Mutational analysis of a minibinder against protein N-terminal glutamine amidohydrolase

The target is protein N-terminal glutamine amidohydrolase from Schistosomatidae.

Target sequence: MKIAKEQLTYTPSYCEENVYKLLEYLREFGNLQCGYVVFLSNVNKSIGLFAQVKGDPQMDHFIIWDYHVFLIYDDMSNYWVYDFDSLLPFPTPFVQYLTHGLRQNTVLPEELHRSYRVIHGVDYLNHFSSDRSHMQREDGSWIAPPPTYECIRGQSSSSLHTLPFYWDMTSNIVENLSLTGSVYGTVLSESEFFKKFSGV

Starting binder sequence: NIPYYTAEEARRGRRAESSVRDGRPVVTTVYLPDPDSEDPPLSNVSSSEYVSDGRLFRITAGRNEDGVLVVIHRPVKQN

All structures and binding effects described here are predicted by computation, and none has been measured in a laboratory.

The first round mutates binder glutamate 49 to leucine and isoleucine 59 to phenylalanine, and the result is inferior by the score to the starting design, which remains the template for further mutation. Position 49 only grazes the target either way. Phe59 keeps target Phe62 and Pro109 and adds Met59 and Leu108, but binder Tyr31 loses target Gln58 and Met59, so the ring may disturb neighbouring contacts.

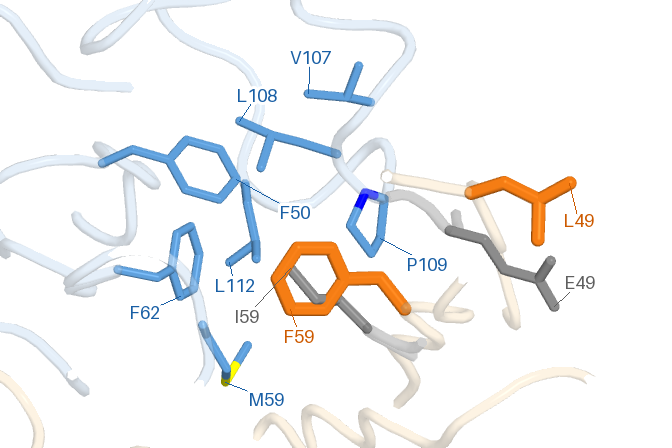
Isoleucine 59 to phenylalanine and glutamate 49 to leucine, with old side chains gray, new ones orange, and target residues, including Phe62 and Pro109, blue. Dashes in these pictures mark polar contacts in a single prediction; the description keeps to bonds found in a majority of the models.

Round two changes serine 46 to methionine and arginine 74 to glutamate. The score is essentially unchanged, and the template stays. Met46 settles against target Glu110, while position 74 remains marginal. Gains and losses along the binder's N-terminal loop may cancel out.

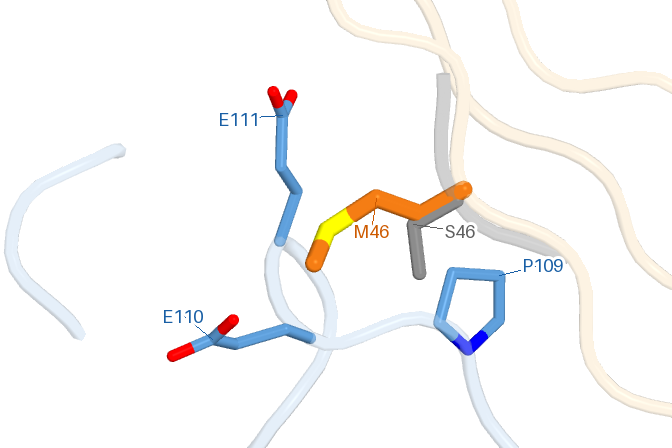
Serine 46 to methionine, with target Pro109, Glu110 and Glu111.

Mutating serine 52 to phenylalanine and histidine 73 to glutamine gives a design superior by the score, which becomes the template. Phe52 trades a hydrogen bond to target Asp60 for packing along Gln58, Met59 and Asp60, while Gln73 keeps the histidine's partners. Broader coverage of this target loop plausibly helps, although binder Arg63 also gains a salt bridge to target Glu111.

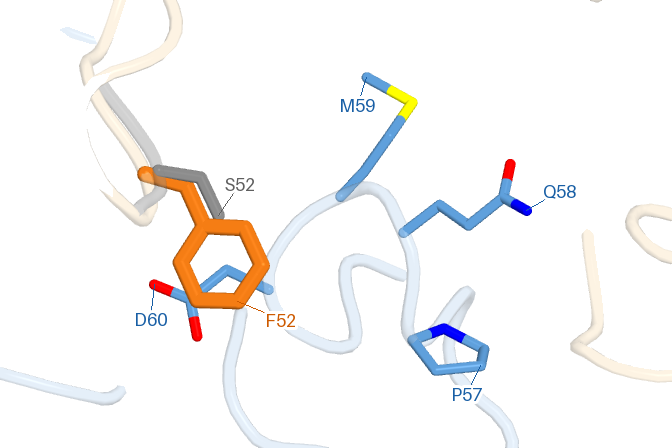
Serine 52 to phenylalanine, with target Gln58, Met59 and Asp60.

In round four, serine 46 to alanine with tyrosine 50 to glutamate is far inferior by the score. Tyr50 rests on target Phe50, Met59 and Val107 and hydrogen bonds to the Met59 backbone. Glutamate loses this packing and the bond, and its charge probably suits the nonpolar patch poorly. Ala46 also gives up a hydrogen bond to the target Glu110 backbone.

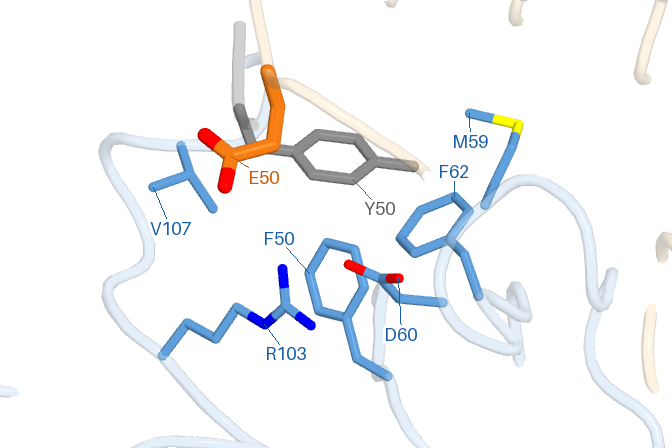
Tyrosine 50 to glutamate, with target Phe50, Met59 and Val107.

Round five pairs phenylalanine 52 to isoleucine with arginine 63 to valine and is far inferior to the template. The binder can no longer be placed reliably, so its new contacts are unknown. The cause could be loss of the ring over target Gln58 to Asp60, or of the arginine's polar links to target Asn44 and Glu111.

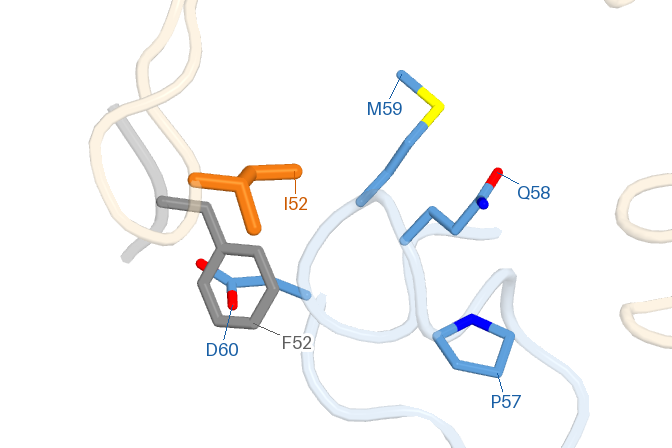
Phenylalanine 52 to isoleucine, with target Gln58, Met59 and Asp60.

With isoleucine 59 to glutamine and arginine 63 to aspartate, the design is again far inferior by the score, and its binding mode is uncertain. Glutamine puts a polar group where isoleucine meets target Phe62 and Pro109, and aspartate may repel target Glu111, the arginine's salt-bridge partner.

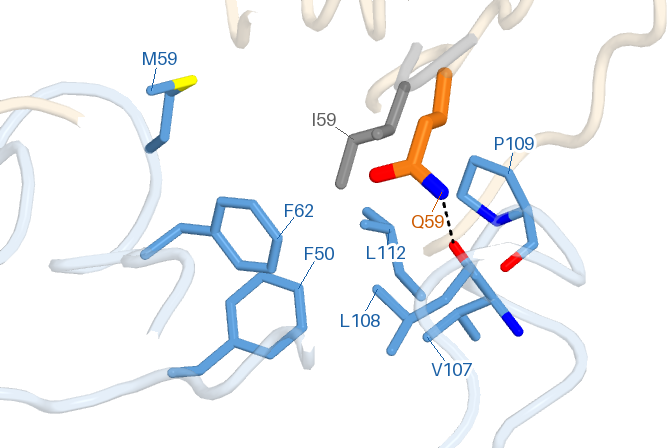
Isoleucine 59 to glutamine, with target Phe62, Leu108 and Pro109.

Round seven combines glutamate 9 to aspartate, glutamate 17 to lysine, serine 37 to glutamate and serine 48 to valine. It is superior by the score, and all four mutations enter the template. Only position 48 touches the target consistently. Valine gives up the serine's hydrogen bonds to the target backbone but extends packing from target Val107 and Leu108 to Pro109, suggesting that this stretch prefers a small nonpolar partner.

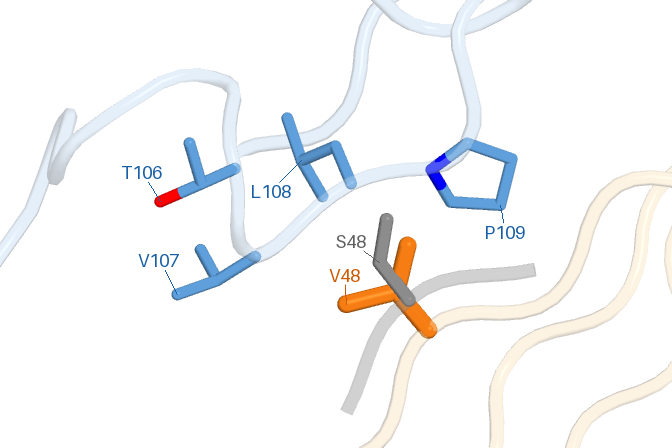
Serine 48 to valine, with target Thr106, Val107, Leu108 and Pro109.

Proline 33 to leucine with phenylalanine 57 to methionine also proves superior, and both are carried forward. Position 33 makes no lasting contact, and Met57 lies against target Met59 as the ring did. Binder Thr28 gains a hydrogen bond to target Ser46, but the contacts do not clearly explain the improvement.

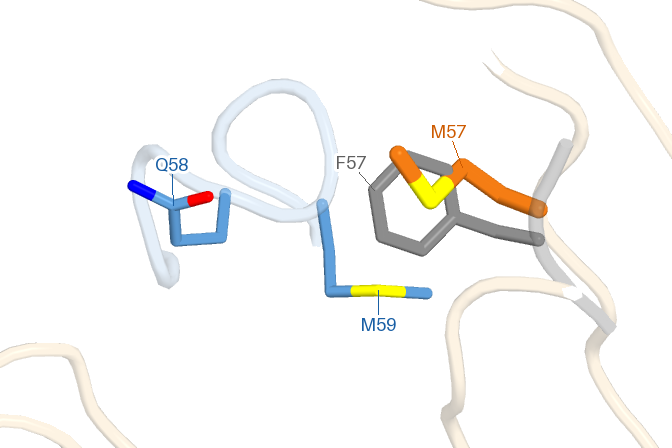
Phenylalanine 57 to methionine, with target Gln58 and Met59.

Round nine, leucine 32 to valine with valine 71 to phenylalanine, is far inferior by the score. Val32 loses a glancing contact with target Asp56. Phe71 meets the same target residues as valine, Ile64 and Leu112, so its extra bulk finds no new partner and may crowd the site.

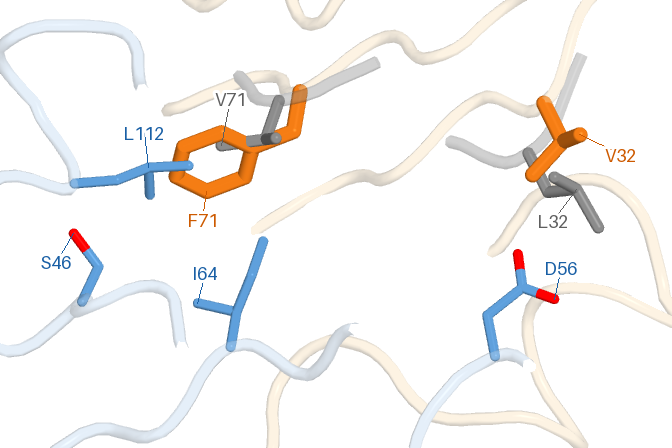
Valine 71 to phenylalanine and leucine 32 to valine, with target Asp56, Ile64 and Leu112.

Changing arginine 24 to leucine and valine 48 to tryptophan yields a far inferior design with no dependable placement on the target. Arg24 has no stable target contact in the template, so the likelier cause is that tryptophan cannot fit where valine meets target Val107, Leu108 and Pro109.

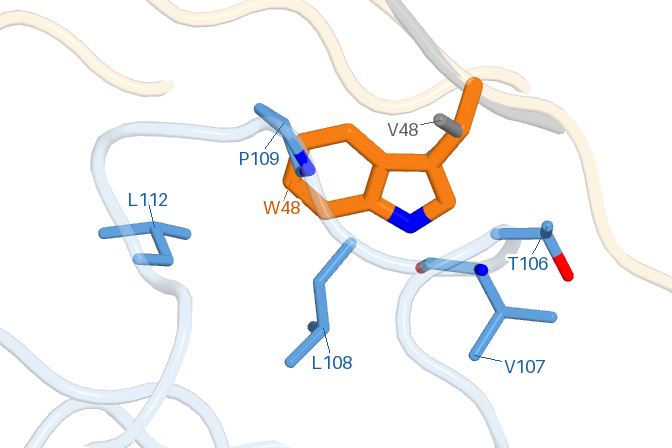
Valine 48 to tryptophan, with the variant laid onto the template's pose beside target Val107, Leu108 and Pro109.

Round eleven introduces alanine 7 to methionine and phenylalanine 52 to leucine, and by the score it is inferior. Met7 retains the backbone hydrogen bond to target Lys54 and adds packing on Asp56 and Pro57. Leu52 keeps target Asp60 but exchanges Gln58 for Met59, which binder Tyr50 stops packing against. The added contacts apparently fail to offset this rearrangement.

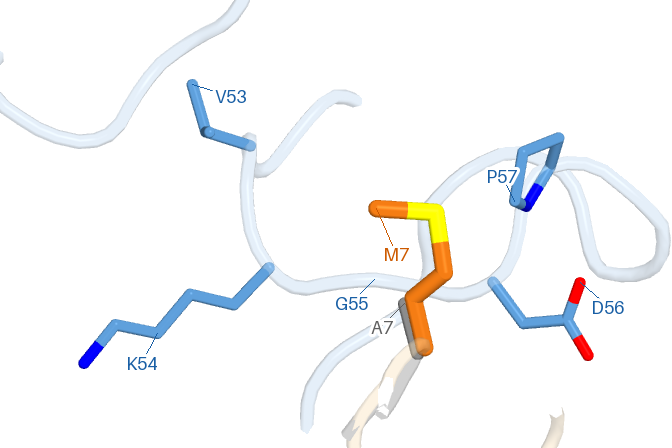
Alanine 7 to methionine, with target Lys54, Asp56 and Pro57.

Tyrosine 4 to lysine with arginine 74 to tyrosine is far inferior to the template. Lys4 preserves the backbone pairing with target Ile64 but loses the tyrosine's packing on target Ser46 and its hydrogen bond to the Lys45 backbone. Since position 74 loses only a faint contact, removal of Tyr4 probably matters more.

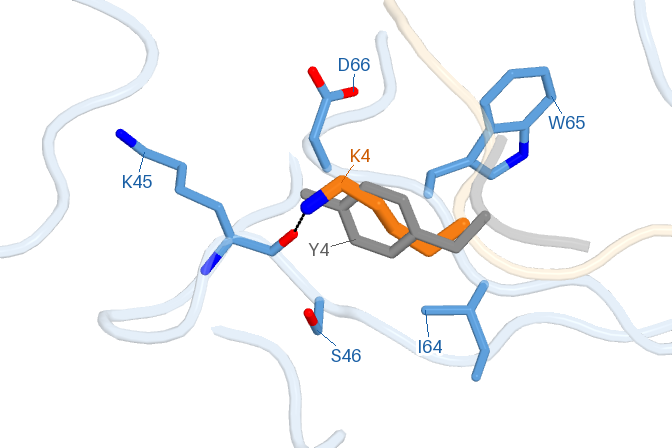
Tyrosine 4 to lysine, with target Lys45, Ser46, Ile64 and Asp66.

In round thirteen, alanine 7 to aspartate and leucine 32 to phenylalanine leave the design inferior by the score. Phe32 now lies against target Asp56, but Asp7 loses the backbone hydrogen bond to target Lys54, a loss that may outweigh the new packing.

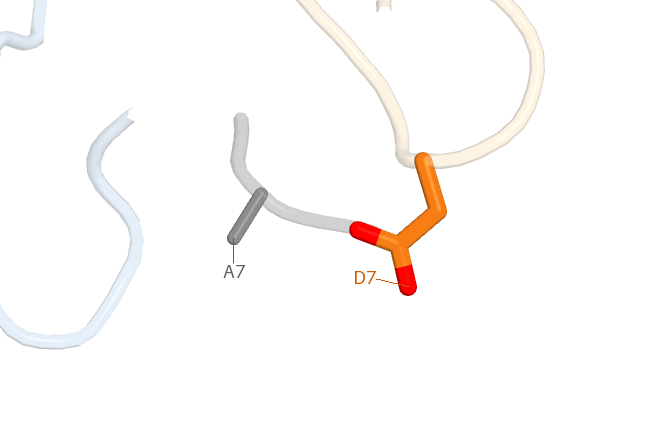
Alanine 7 to aspartate, with the old binder laid onto the new pose and no target residue near enough to draw.

Round fourteen mutates threonine 28 to isoleucine and isoleucine 59 to leucine. Superior by the score, this design becomes the template. Ile28 exchanges a hydrogen bond to target Ser46 for nonpolar contact with Ile64, and Leu59 holds target Phe62 and Pro109 with the same volume, differently branched. Either could improve the hydrophobic fit.

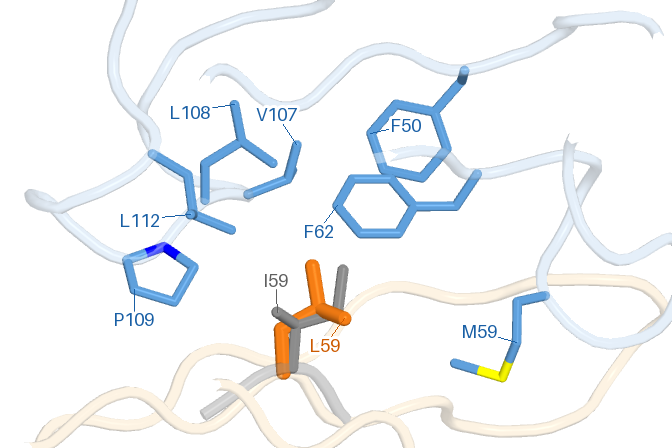
Isoleucine 59 to leucine, with target Phe62, Leu108 and Pro109.

Alanine 7 to tryptophan with arginine 74 to phenylalanine is far inferior by the score. Like methionine, Trp7 keeps the bond to target Lys54 and reaches Asp56 and Pro57, while Phe74 only brushes the target. Binder Val30 and Tyr50 lose their packing on target Ile64 and Met59, respectively, hinting that the added bulk shifts the binder's sheet.

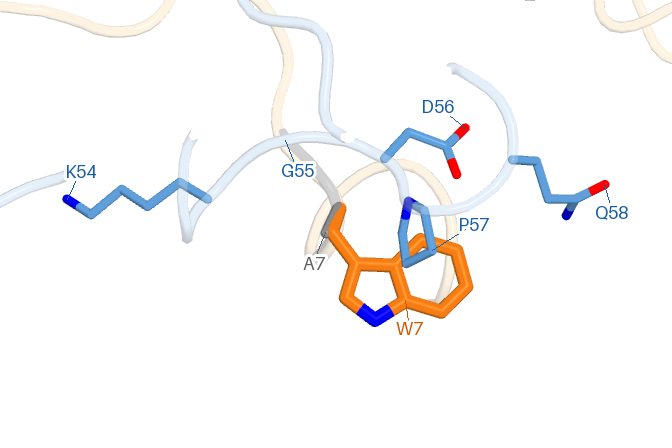
Alanine 7 to tryptophan, with target Lys54, Asp56 and Pro57.

Round sixteen joins proline 3 to leucine, alanine 7 to glutamine, glycine 23 to histidine and alanine 61 to methionine. The outcome is far inferior, and no trustworthy complex emerges. In the template, Pro3 sits on target Ile63 and Trp65, and Ala61 on target Pro109 and Glu111. A looser loop or crowding at position 61 is plausible, but the mutations cannot be separated.

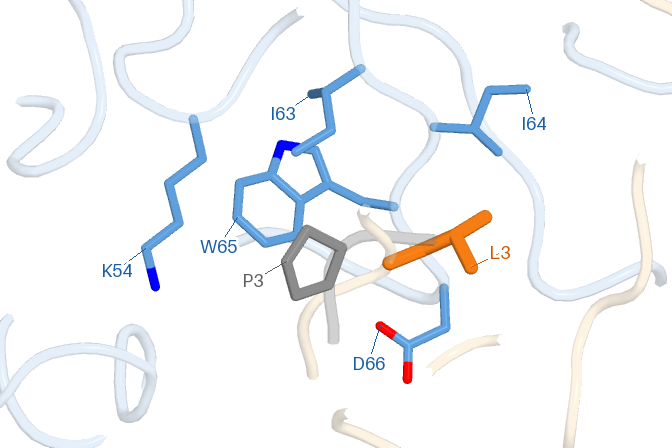
Proline 3 to leucine, with target Ile63, Ile64 and Trp65.

Asparagine 1 to glutamate, isoleucine 2 to threonine, alanine 10 to isoleucine and leucine 59 to phenylalanine together prove far inferior by the score. Glu1 loses a hydrogen bond to the target Cys15 backbone and brings its negative charge near Asp85. Thr2 loses target Met135 and Ile143, while Ile10 keeps target Asp56. Phe59 again reaches target Met59, whose backbone loses its bond to binder Tyr50. Repulsion, lost packing and crowding may all contribute.

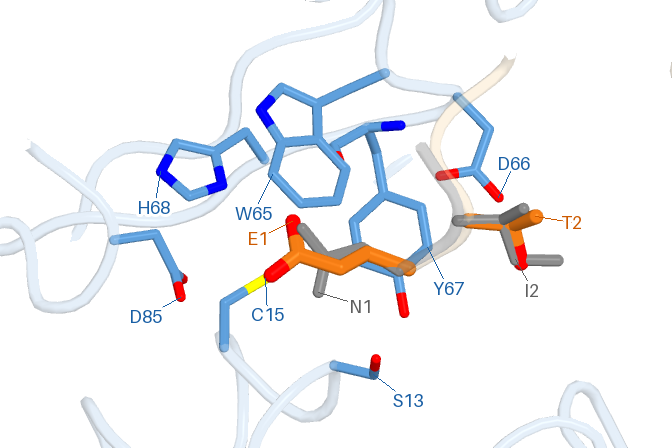
Asparagine 1 to glutamate and isoleucine 2 to threonine, with target Cys15, Asp66, His68 and Asp85.

The best design is therefore the template from round fourteen, which is far superior by the score to the start and has a confidently predicted interface.

Final binder sequence: NIPYYTAEDARRGRRAKSSVRDGRPVVITVYLLDPDEEDPPLSNVSSVEYVFDGRLMRLTAGRNEDGVLVVIQRPVKQN

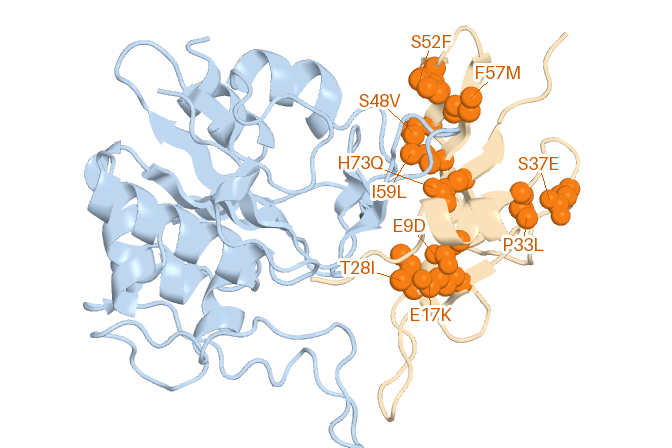
The final complex, with the target pale blue, the binder pale orange, and side chains that differ from the start as orange spheres.

The predictions favor a binder whose N-terminal loop pairs with the backbone of target Ile64 and Asp66. This loop places a neutral, polar Asn1 by target Cys15 and His68, a hydrophobic Ile2 on target Met135 and Ile143, Pro3 on target Ile63 and Trp65, and Tyr4 within hydrogen-bonding reach of the target Lys45 backbone. Just beyond it, the small Ala7 is preferred beside target Lys54.

On the binder's sheet, the predictions favor aromatic Tyr50 and Phe52 against the target loop around Met59, with Met57 alongside. Elsewhere they favor modest aliphatic side chains: Val48, Leu59 and Ala61 around target Pro109, and Ile28 and Val71 on target Ile64. Binder Arg63 supplies a polar link to target Asn44. The changes to avoid are acidic residues at binder positions 1, 50 and 63, polar ones at 2 and 59, large rings at 48, 59 and 71, larger side chains at 7, and loss of the rings at 4, 50 and 52. Because every round combines mutations, each of these preferences remains an inference.